Nanobody design against a bacterial PqqD family protein

Target, a PqqD family protein: MNASTGQLDIKFEKNPSVVTRKVAGETILVPITKSIGNEPCLYTLDDTATFLWERLDGQRTGRDLVNELALSYEVGQEQAVTDVQAFLEQLKSVELVRSL

Starting nanobody, numbered sequentially along the chain: QVQLVESGGGLVQAGGSLRLSCAASGYLSSNYAMGWFRQAPGKEREGVAAMTVRGFFSLYADSVKGRFTISRDKGKNTVYLQMDSLKPEDTATYYCAAMLLKDASTGKGQWGQGTQVTVSS

Here is the predicted structure of the unmutated complex.
């Protein structure tokens, strides 16, 4: 079994404990329980991450995200797979998203 | 094993700016984050900012968001901390650190030797 292939067939949603804010053109995530070295912290998303974050709706799979990223940014399919897999893995590791 | 070398510390008046850099030598896997922690005399070490080697997002302590910006050179294991609107409360030894993203809350990872930042009133 290839774990990264399985990730592309799974649906993902935002963790409901995370608040999304737009401030001065930045997308900021405010998780209730996350910290850096005992300090409460905020996450600032880049443009690619913002695009994907806005599409985490519990209905799209990782493959849906790949297809949408590749179409909207006119990047190759392989690059889009790499970007989406890295995005989902990083956000899962800090519990900003959850798999369904 | 990774060696982390900080630079850019110094003395600055309140309201001023400094730019710290941290270069990693050796291998860091793509699931690592690099960033800064700081410790003032008599205080506990606290986190400042971090970003992942592969990108997508940056983490900021609430106390520095809007004043500090973490960034990196594409394709290099070098991160920068731009510190603007500095306050005397920012005075501390700043340590570069490398760690798995999931370990950022505890600070478990590899550490540089630190660079002093002093903000005078």
């Amino acid at each position: 079994m290839n774990a990264s292939t399985g990730q592309l067939d799974i649906k993902f949603e935002k963790n409901p404990s995370v608040v999304t804010r737009k401030v001065a053109g930045e997308t900021i995530l405010v998780p209730i329980t996350k910290s850096i070295g005992n300090e409460p912290c905020l996450y600032t998303l880049d443009d690619t991450a913002t695009f994907l974050w806005e599409r985490l709706d519990g209905q799209r799979t990782g493959r849906d995200l790949v297809n949408e990223l590749a179409l909207s940014y006119e990047v190759g399919q392989e690059q889009a797979v790499t970007d989406v897999q890295a995005f989902l893995e990083q956000l899962k590791s800090v519990e900003l998203v959850r798999s369904l | 094993q990774v060696q982390l070398v900080e630079s850019g510390g110094g003395l600055v008046q309140a309201g001023g700016s400094l730019r710290l850099s941290c270069a990693a030598s050796g291998y860091l896997s793509s699931n690592y984050a690099m960033g800064w922690f700081r410790q003032a005399p008599g205080k506990e070490r606290e986190g400042v900012a971090a970003m992942t080697v592969r990108g997508f997002f940056s983490l900021y302590a609430d106390s520095v968001k809007g004043r500090f910006t973490i960034s990196r050179d594409k394709g290099k294991n070098t991160v920068y901390l731009q510190m603007d609107s500095l306050k005397p409360e920012d005075t501390a030894t700043y340590y570069c650190a490398a760690m798995l993203l999931k370990d950022a809350s505890t600070g478990k990872g590899q550490w540089g030797q630190g660079t002093q930042v002093t903000v005078s009133s």

Every structure and outcome here is a computed prediction about the interface, and none is a laboratory measurement.

1. Q: What does F57Y do in the binder's CDR2? A: The design is far inferior to the start by the score, so the start remains the running best. Phe57 rests against target Tyr43, Leu45, Gln90 and Leu91, whereas the tyrosine version cannot be placed reliably on the target. The added hydroxyl probably suits this largely nonpolar patch poorly.

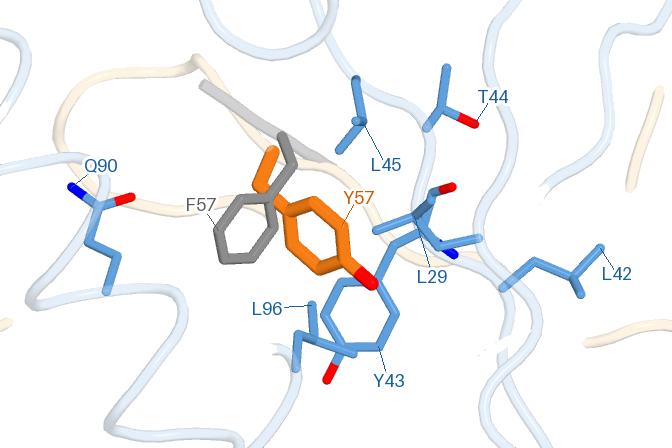
F57Y laid onto the earlier design's pose, with the old side chain in gray, the new one in orange and target residues including Tyr43, Leu45 and Gln90 in blue. Each close-up shows one of several predicted models, with close polar atoms joined by dashes; the discussion ignores those that don't recur across predictions.

2. Q: How does A104V in CDR3 fare? A: It is superior by the score and becomes the running best. Val104 keeps alanine's backbone hydrogen bond with target Gly37. Elsewhere, binder Gly47 gains a backbone bond with target Ile36, binder Ser30 replaces Thr52 in bonding to target Gln90, and binder Phe57 reaches target Phe87. The branched side chain may help settle CDR3 beside the target loop.

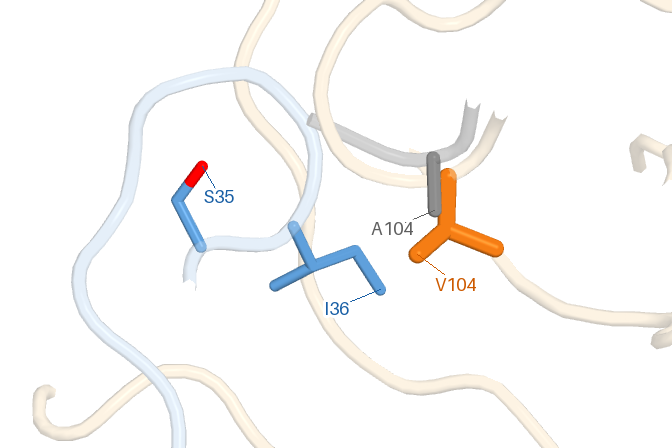
A104V beside target Ser35 and Ile36.

3. Q: What happens with S105M, next door in CDR3? A: By the score, this design is far inferior to the running best. Ser105 shares a backbone hydrogen bond with target Gly37, but Met105 finds no lasting partner. Binder Phe37 and Gly47 also lose their hold on the target's Ile36 and Gly37 region, suggesting that the disturbance spreads along that loop.

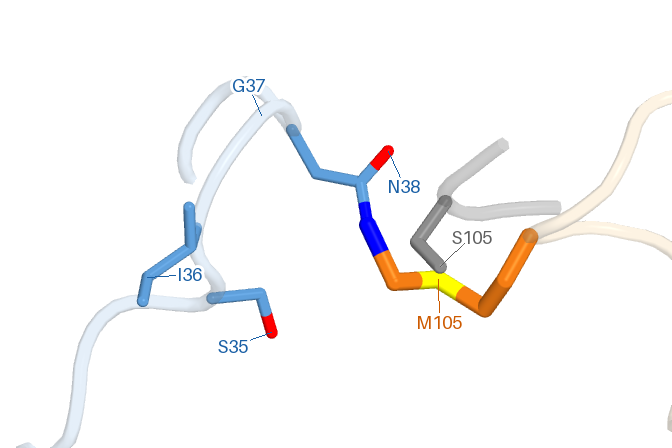
S105M with target Ser35, Ile36, Gly37 and Asn38.

4. Q: What comes of Y27I+A50W, in CDR1 and CDR2? A: The pair is far inferior by the score and is dropped. Tyr27 only grazes target Met1, as Ala50 does target Ile36, and neither replacement makes a stable contact. Binder Phe37 and Gly47 again let go of the target loop. Tryptophan may crowd Ile36, though the two mutations' effects cannot be separated.

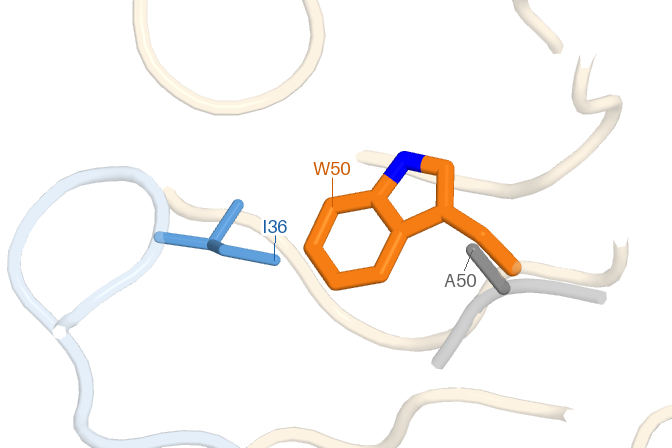
A50W next to target Ile36.

5. Q: And A50K on its own? A: It too is far inferior by the score. The light touch of Ala50 on target Ile36 gives way to a complex with no dependable arrangement. Both replacements tried here are much larger than alanine, so a small side chain may be needed to leave room for the target loop.

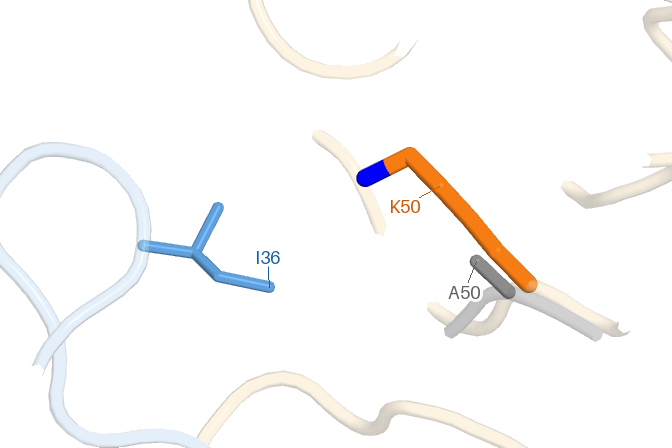
A50K next to target Ile36.

6. Q: How does F56L in CDR2 compare? A: The score rates it inferior, and phenylalanine stays. Leu56 retains the backbone hydrogen bond with target Asp46 and the contacts with Thr48, Ala86 and Phe87, but no longer reaches Ala49 or Asp83. The broad aromatic ring appears to cover this helical surface more fully than leucine can.

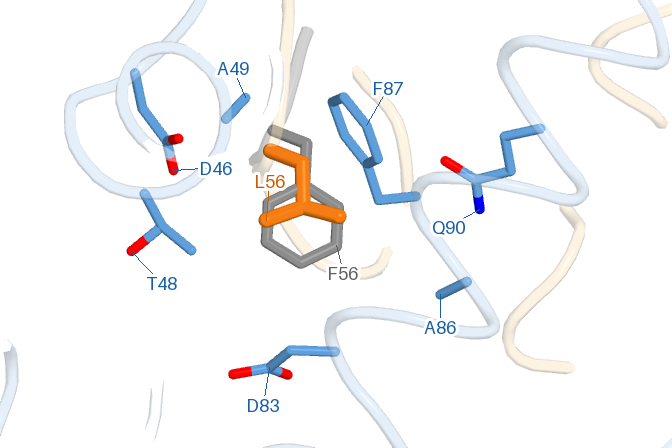
F56L among target Asp46, Thr48, Ala49, Asp83, Ala86, Phe87 and Gln90.

7. Q: What is the effect of S29D+R54K? A: This design is superior by the score, and both mutations join A104V in the running best. Position 29 in CDR1 has no persistent target contact before or after. In CDR2, Lys54 preserves arginine's salt bridge with target Asp83 and adds packing against Ala86 on the same helix. That is a plausible source of the gain, but neither mutation is tested alone.

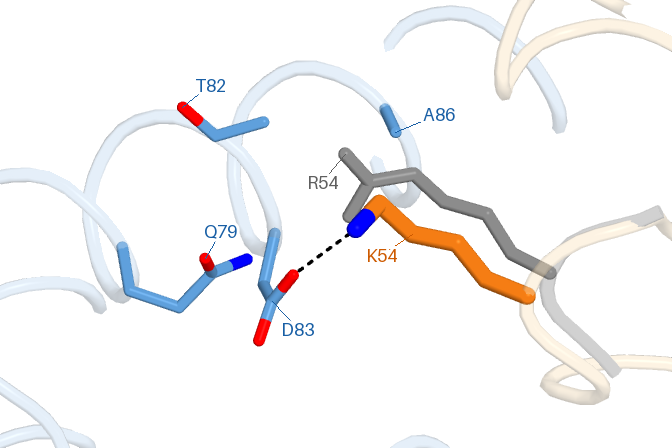
R54K near target Gln79, Thr82, Asp83 and Ala86.

8. Q: What follows from G55L+S58W in CDR2? A: The result is far inferior by the score. Beforehand, Gly55 just brushes target Asp46 and Ser58 pairs its backbone with Thr44 on a target strand. Afterward, the binder's placement is too uncertain to assign contacts. Added bulk may obstruct the close approach of the two backbones, and either mutation could be responsible.

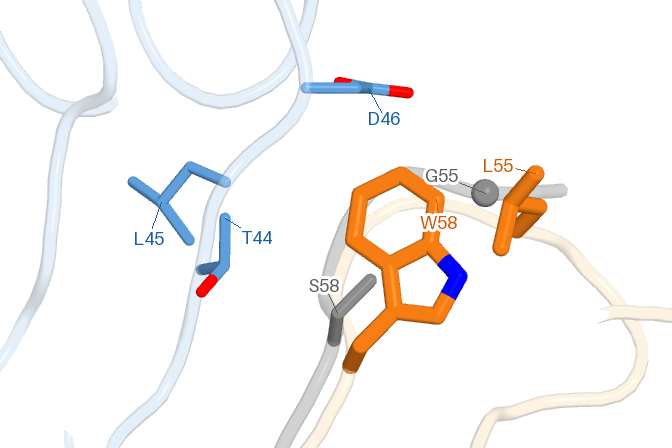
G55L+S58W alongside target Thr44, Leu45 and Asp46.

9. Q: How does S105R in CDR3 turn out? A: It is far inferior to the running best by the score. Ser105 now makes backbone hydrogen bonds with both target Gly37 and Asn38. Arg105 keeps only the first and brings its positive charge close to target Lys34. Repulsion and the missing bond may both count against it.

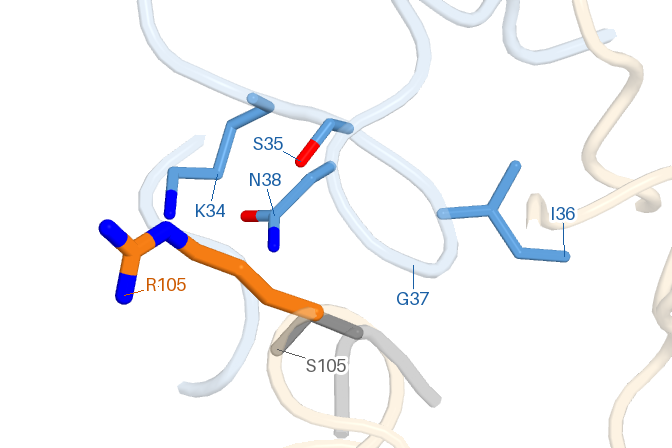
S105R with the target segment from Lys34 to Asn38.

10. Q: What does S58A do in CDR2? A: The design is inferior by the score, so serine is retained. Ala58 still makes the backbone hydrogen bond with target Thr44, which leaves the decline without a clear local explanation. Packing shifts elsewhere, with binder Lys54 leaving target Ala86 and binder Lys102 leaving target Ser93. The serine hydroxyl might help support the binder's own shape.

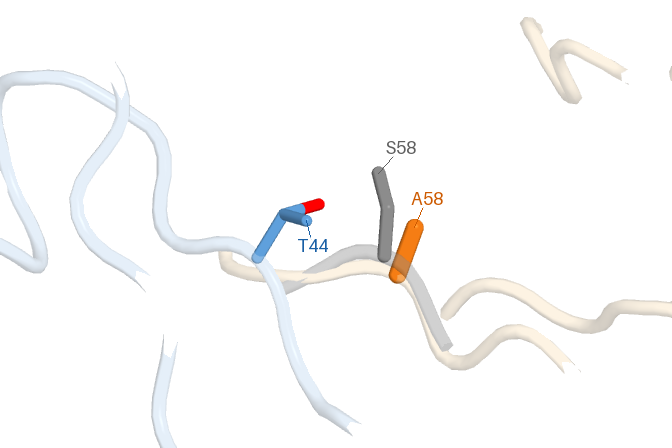
S58A opposite target Thr44.

11. Q: Where does K102R in CDR3 land? A: It is about level by the score, and the running best keeps Lys102. Both lysine and arginine lie against Ser93 on a target helix. These two long, positive side chains seem to do much the same job here.

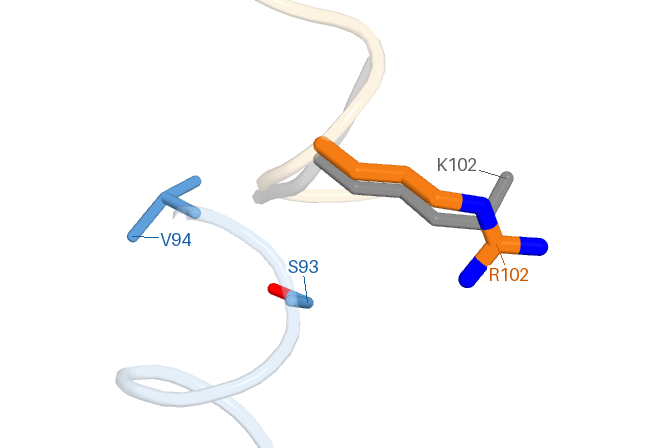
K102R beside target Ser93 and Val94.

12. Q: What about S30Q+S105Y? A: The score is essentially unchanged, and neither mutation is carried forward. In CDR1, Gln30 maintains the backbone hydrogen bond to target Gln90. Tyr105 keeps the bond with target Gly37 and loses the one with Asn38, but packs against Lys34, Tyr43 and Val94 and hydrogen bonds to Tyr43 and the Val94 backbone. These additions may offset losses such as binder Phe37's contact with target Gly37. Size alone evidently does not rule out a residue at 105.

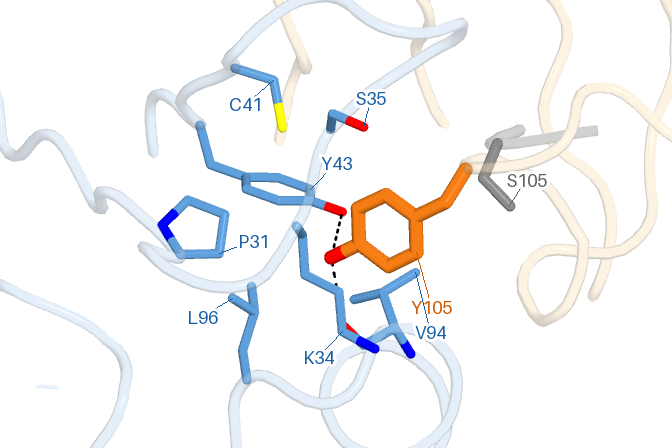
S105Y among target residues including Lys34, Tyr43 and Val94.

13. Q: How does S30T+S58I fare? A: By the score it is far inferior. Thr30 and Ile58 preserve the serines' backbone hydrogen bonds, to target Gln90 and Thr44 respectively, while binder Ser105 loses its bond with target Asn38. These contacts do little to explain so large a drop. A preference for serine at 58 fits the other designs, but Thr30 may contribute too.

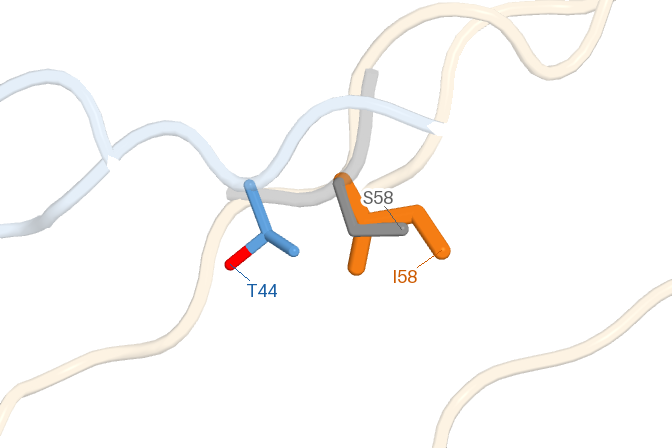
S58I opposite target Thr44.

14. Q: What happens with F57Q in CDR2? A: This design is far inferior by the score. In the running best, Phe57 nestles among target Leu45, Phe87, Gln90 and Leu91, and with glutamine no trustworthy pose emerges. Taken with F57Y, this suggests that the site favors a fully nonpolar ring and poorly accommodates a polar group.

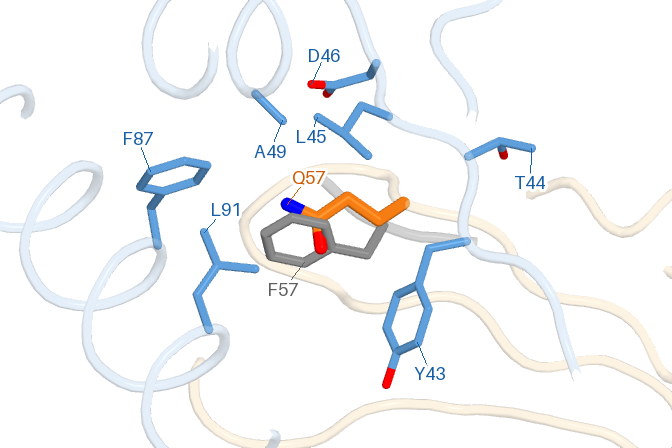
F57Q laid onto the earlier design's pose, near target residues including Tyr43, Leu45, Phe87 and Leu91.

15. Q: What does the charge reversal K102D bring? A: It proves inferior by the score and is not kept. Lys102 leans on target Ser93, which the shorter Asp102 hardly reaches, and binder Ser30 loses its bond to target Gln90. Since arginine is tolerated, length, positive charge or both may matter at this position.

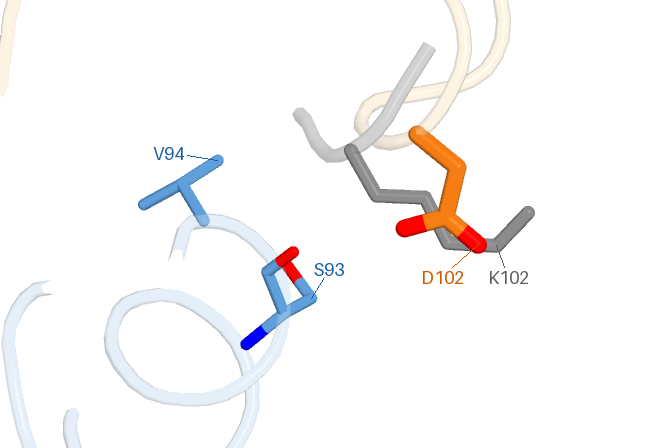
K102D beside target Ser93 and Val94.

16. Q: How does G55K in CDR2 compare? A: It roughly ties the running best by the score, and glycine stays. Where Gly55 only skims target Asp46, Lys55 forms a salt bridge with target Asp83 and a backbone hydrogen bond to Gln90. However, binder Lys54 gives up its own bridge to Asp83 and its contact with Ala86. One lysine seems simply to take over from the other.

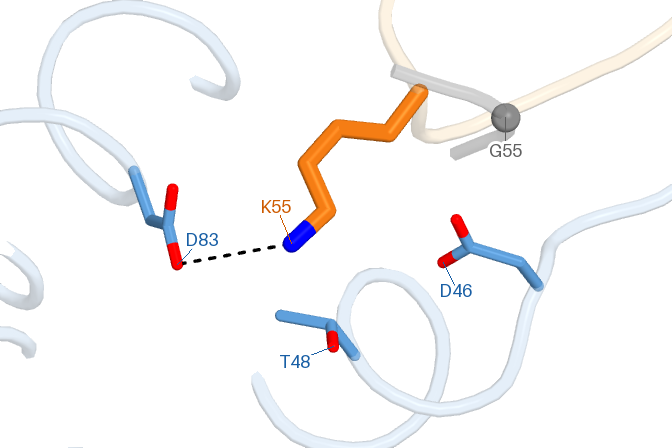
G55K near target Asp46, Thr48 and Asp83.

17. Q: What comes of V104N+S105Q in CDR3? A: The pair is far inferior by the score. Both positions lose their backbone hydrogen bonds with target Gly37, and 105 also loses Asn38. Asn104 has no stable partner, while Gln105 bonds to the backbone of target Ser35. Binder Phe37 also parts from target Ile36 and Gly37, so a poorer fit to this loop is the likely cause, though neither mutation can be singled out.

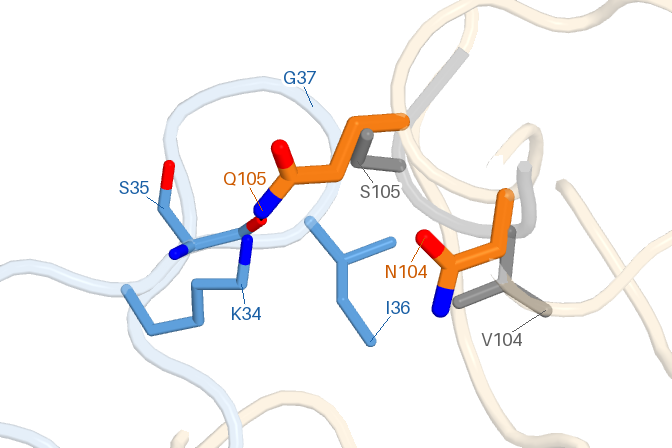
V104N+S105Q with target Lys34, Ser35, Ile36 and Gly37.

18. Q: What is the effect of T52P in CDR2? A: The design is superior by the score and becomes the running best. Pro52 sits against target Gln90, as Thr52 does. Binder Lys54 trades its contacts with target Asp83 and Ala86 for a backbone hydrogen bond to Gln90, binder Phe56 gains target Ala86 and Gln90, and binder Phe57 loses target Phe87. Proline restricts the backbone and may hold CDR2 in a shape that suits this helix.

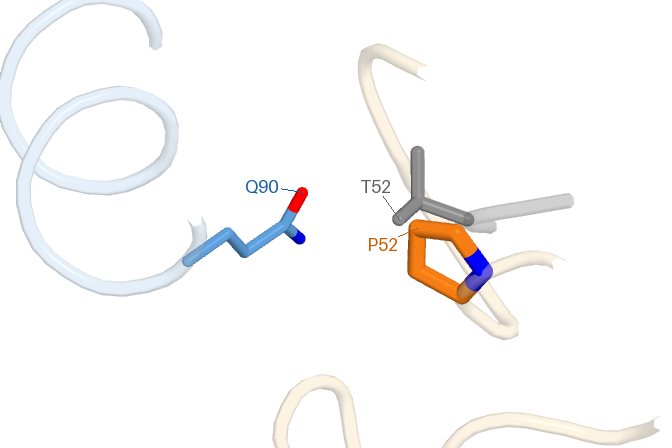
T52P against target Gln90.

The overall best design carries S29D+T52P+R54K+A104V. It is far superior to the start by the score, and its interface is predicted with confidence.

Final sequence: QVQLVESGGGLVQAGGSLRLSCAASGYLDSNYAMGWFRQAPGKEREGVAAMPVKGFFSLYADSVKGRFTISRDKGKNTVYLQMDSLKPEDTATYYCAAMLLKDVSTGKGQWGQGTQVTVSS

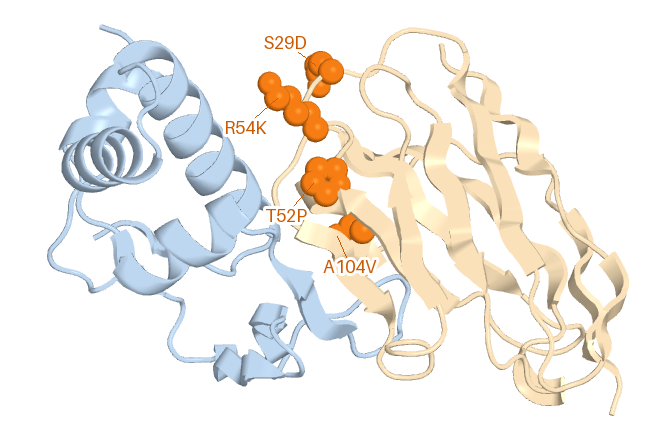
The whole final complex, with the target in pale blue, the binder in pale orange and the side chains of S29D+T52P+R54K+A104V as orange spheres.

The predictions favor a binder centered on two phenylalanines in CDR2. Phe56 covers target Thr48, Ala49, Asp83, Ala86, Phe87 and Gln90, while Phe57 fits among target Tyr43, Leu45, Gln90, Leu91 and Val94. Proline is preferred over threonine at binder position 52, beside target Gln90. Lysine suits position 54, although its salt bridge with target Asp83 appears dispensable, since the best design lacks it.

Backbone pairing carries much of the remaining modelled interface. Binder residues 56, 58, 60 and 62 bond with target Asp46, Thr44, Leu42 and Pro40, flanked by a salt bridge from binder Lys65 to target Glu26. The target loop at Ile36 and Gly37 is held by binder Phe37, Gly47, Val104 and Ser105. Around these contacts the predictions favor a small residue at binder position 50, serine at 58, valine at 104 and serine at 105, where tyrosine is tolerated alongside S30Q. A long, positive side chain at 102 suits target Ser93.

The predictions disfavor polar groups at binder position 57, the smaller leucine at 56, large side chains at 50, replacements for Ser58, aspartate at 102, and methionine or arginine at 105. They also argue against mutations that pull the binder's framework away from target Ile36.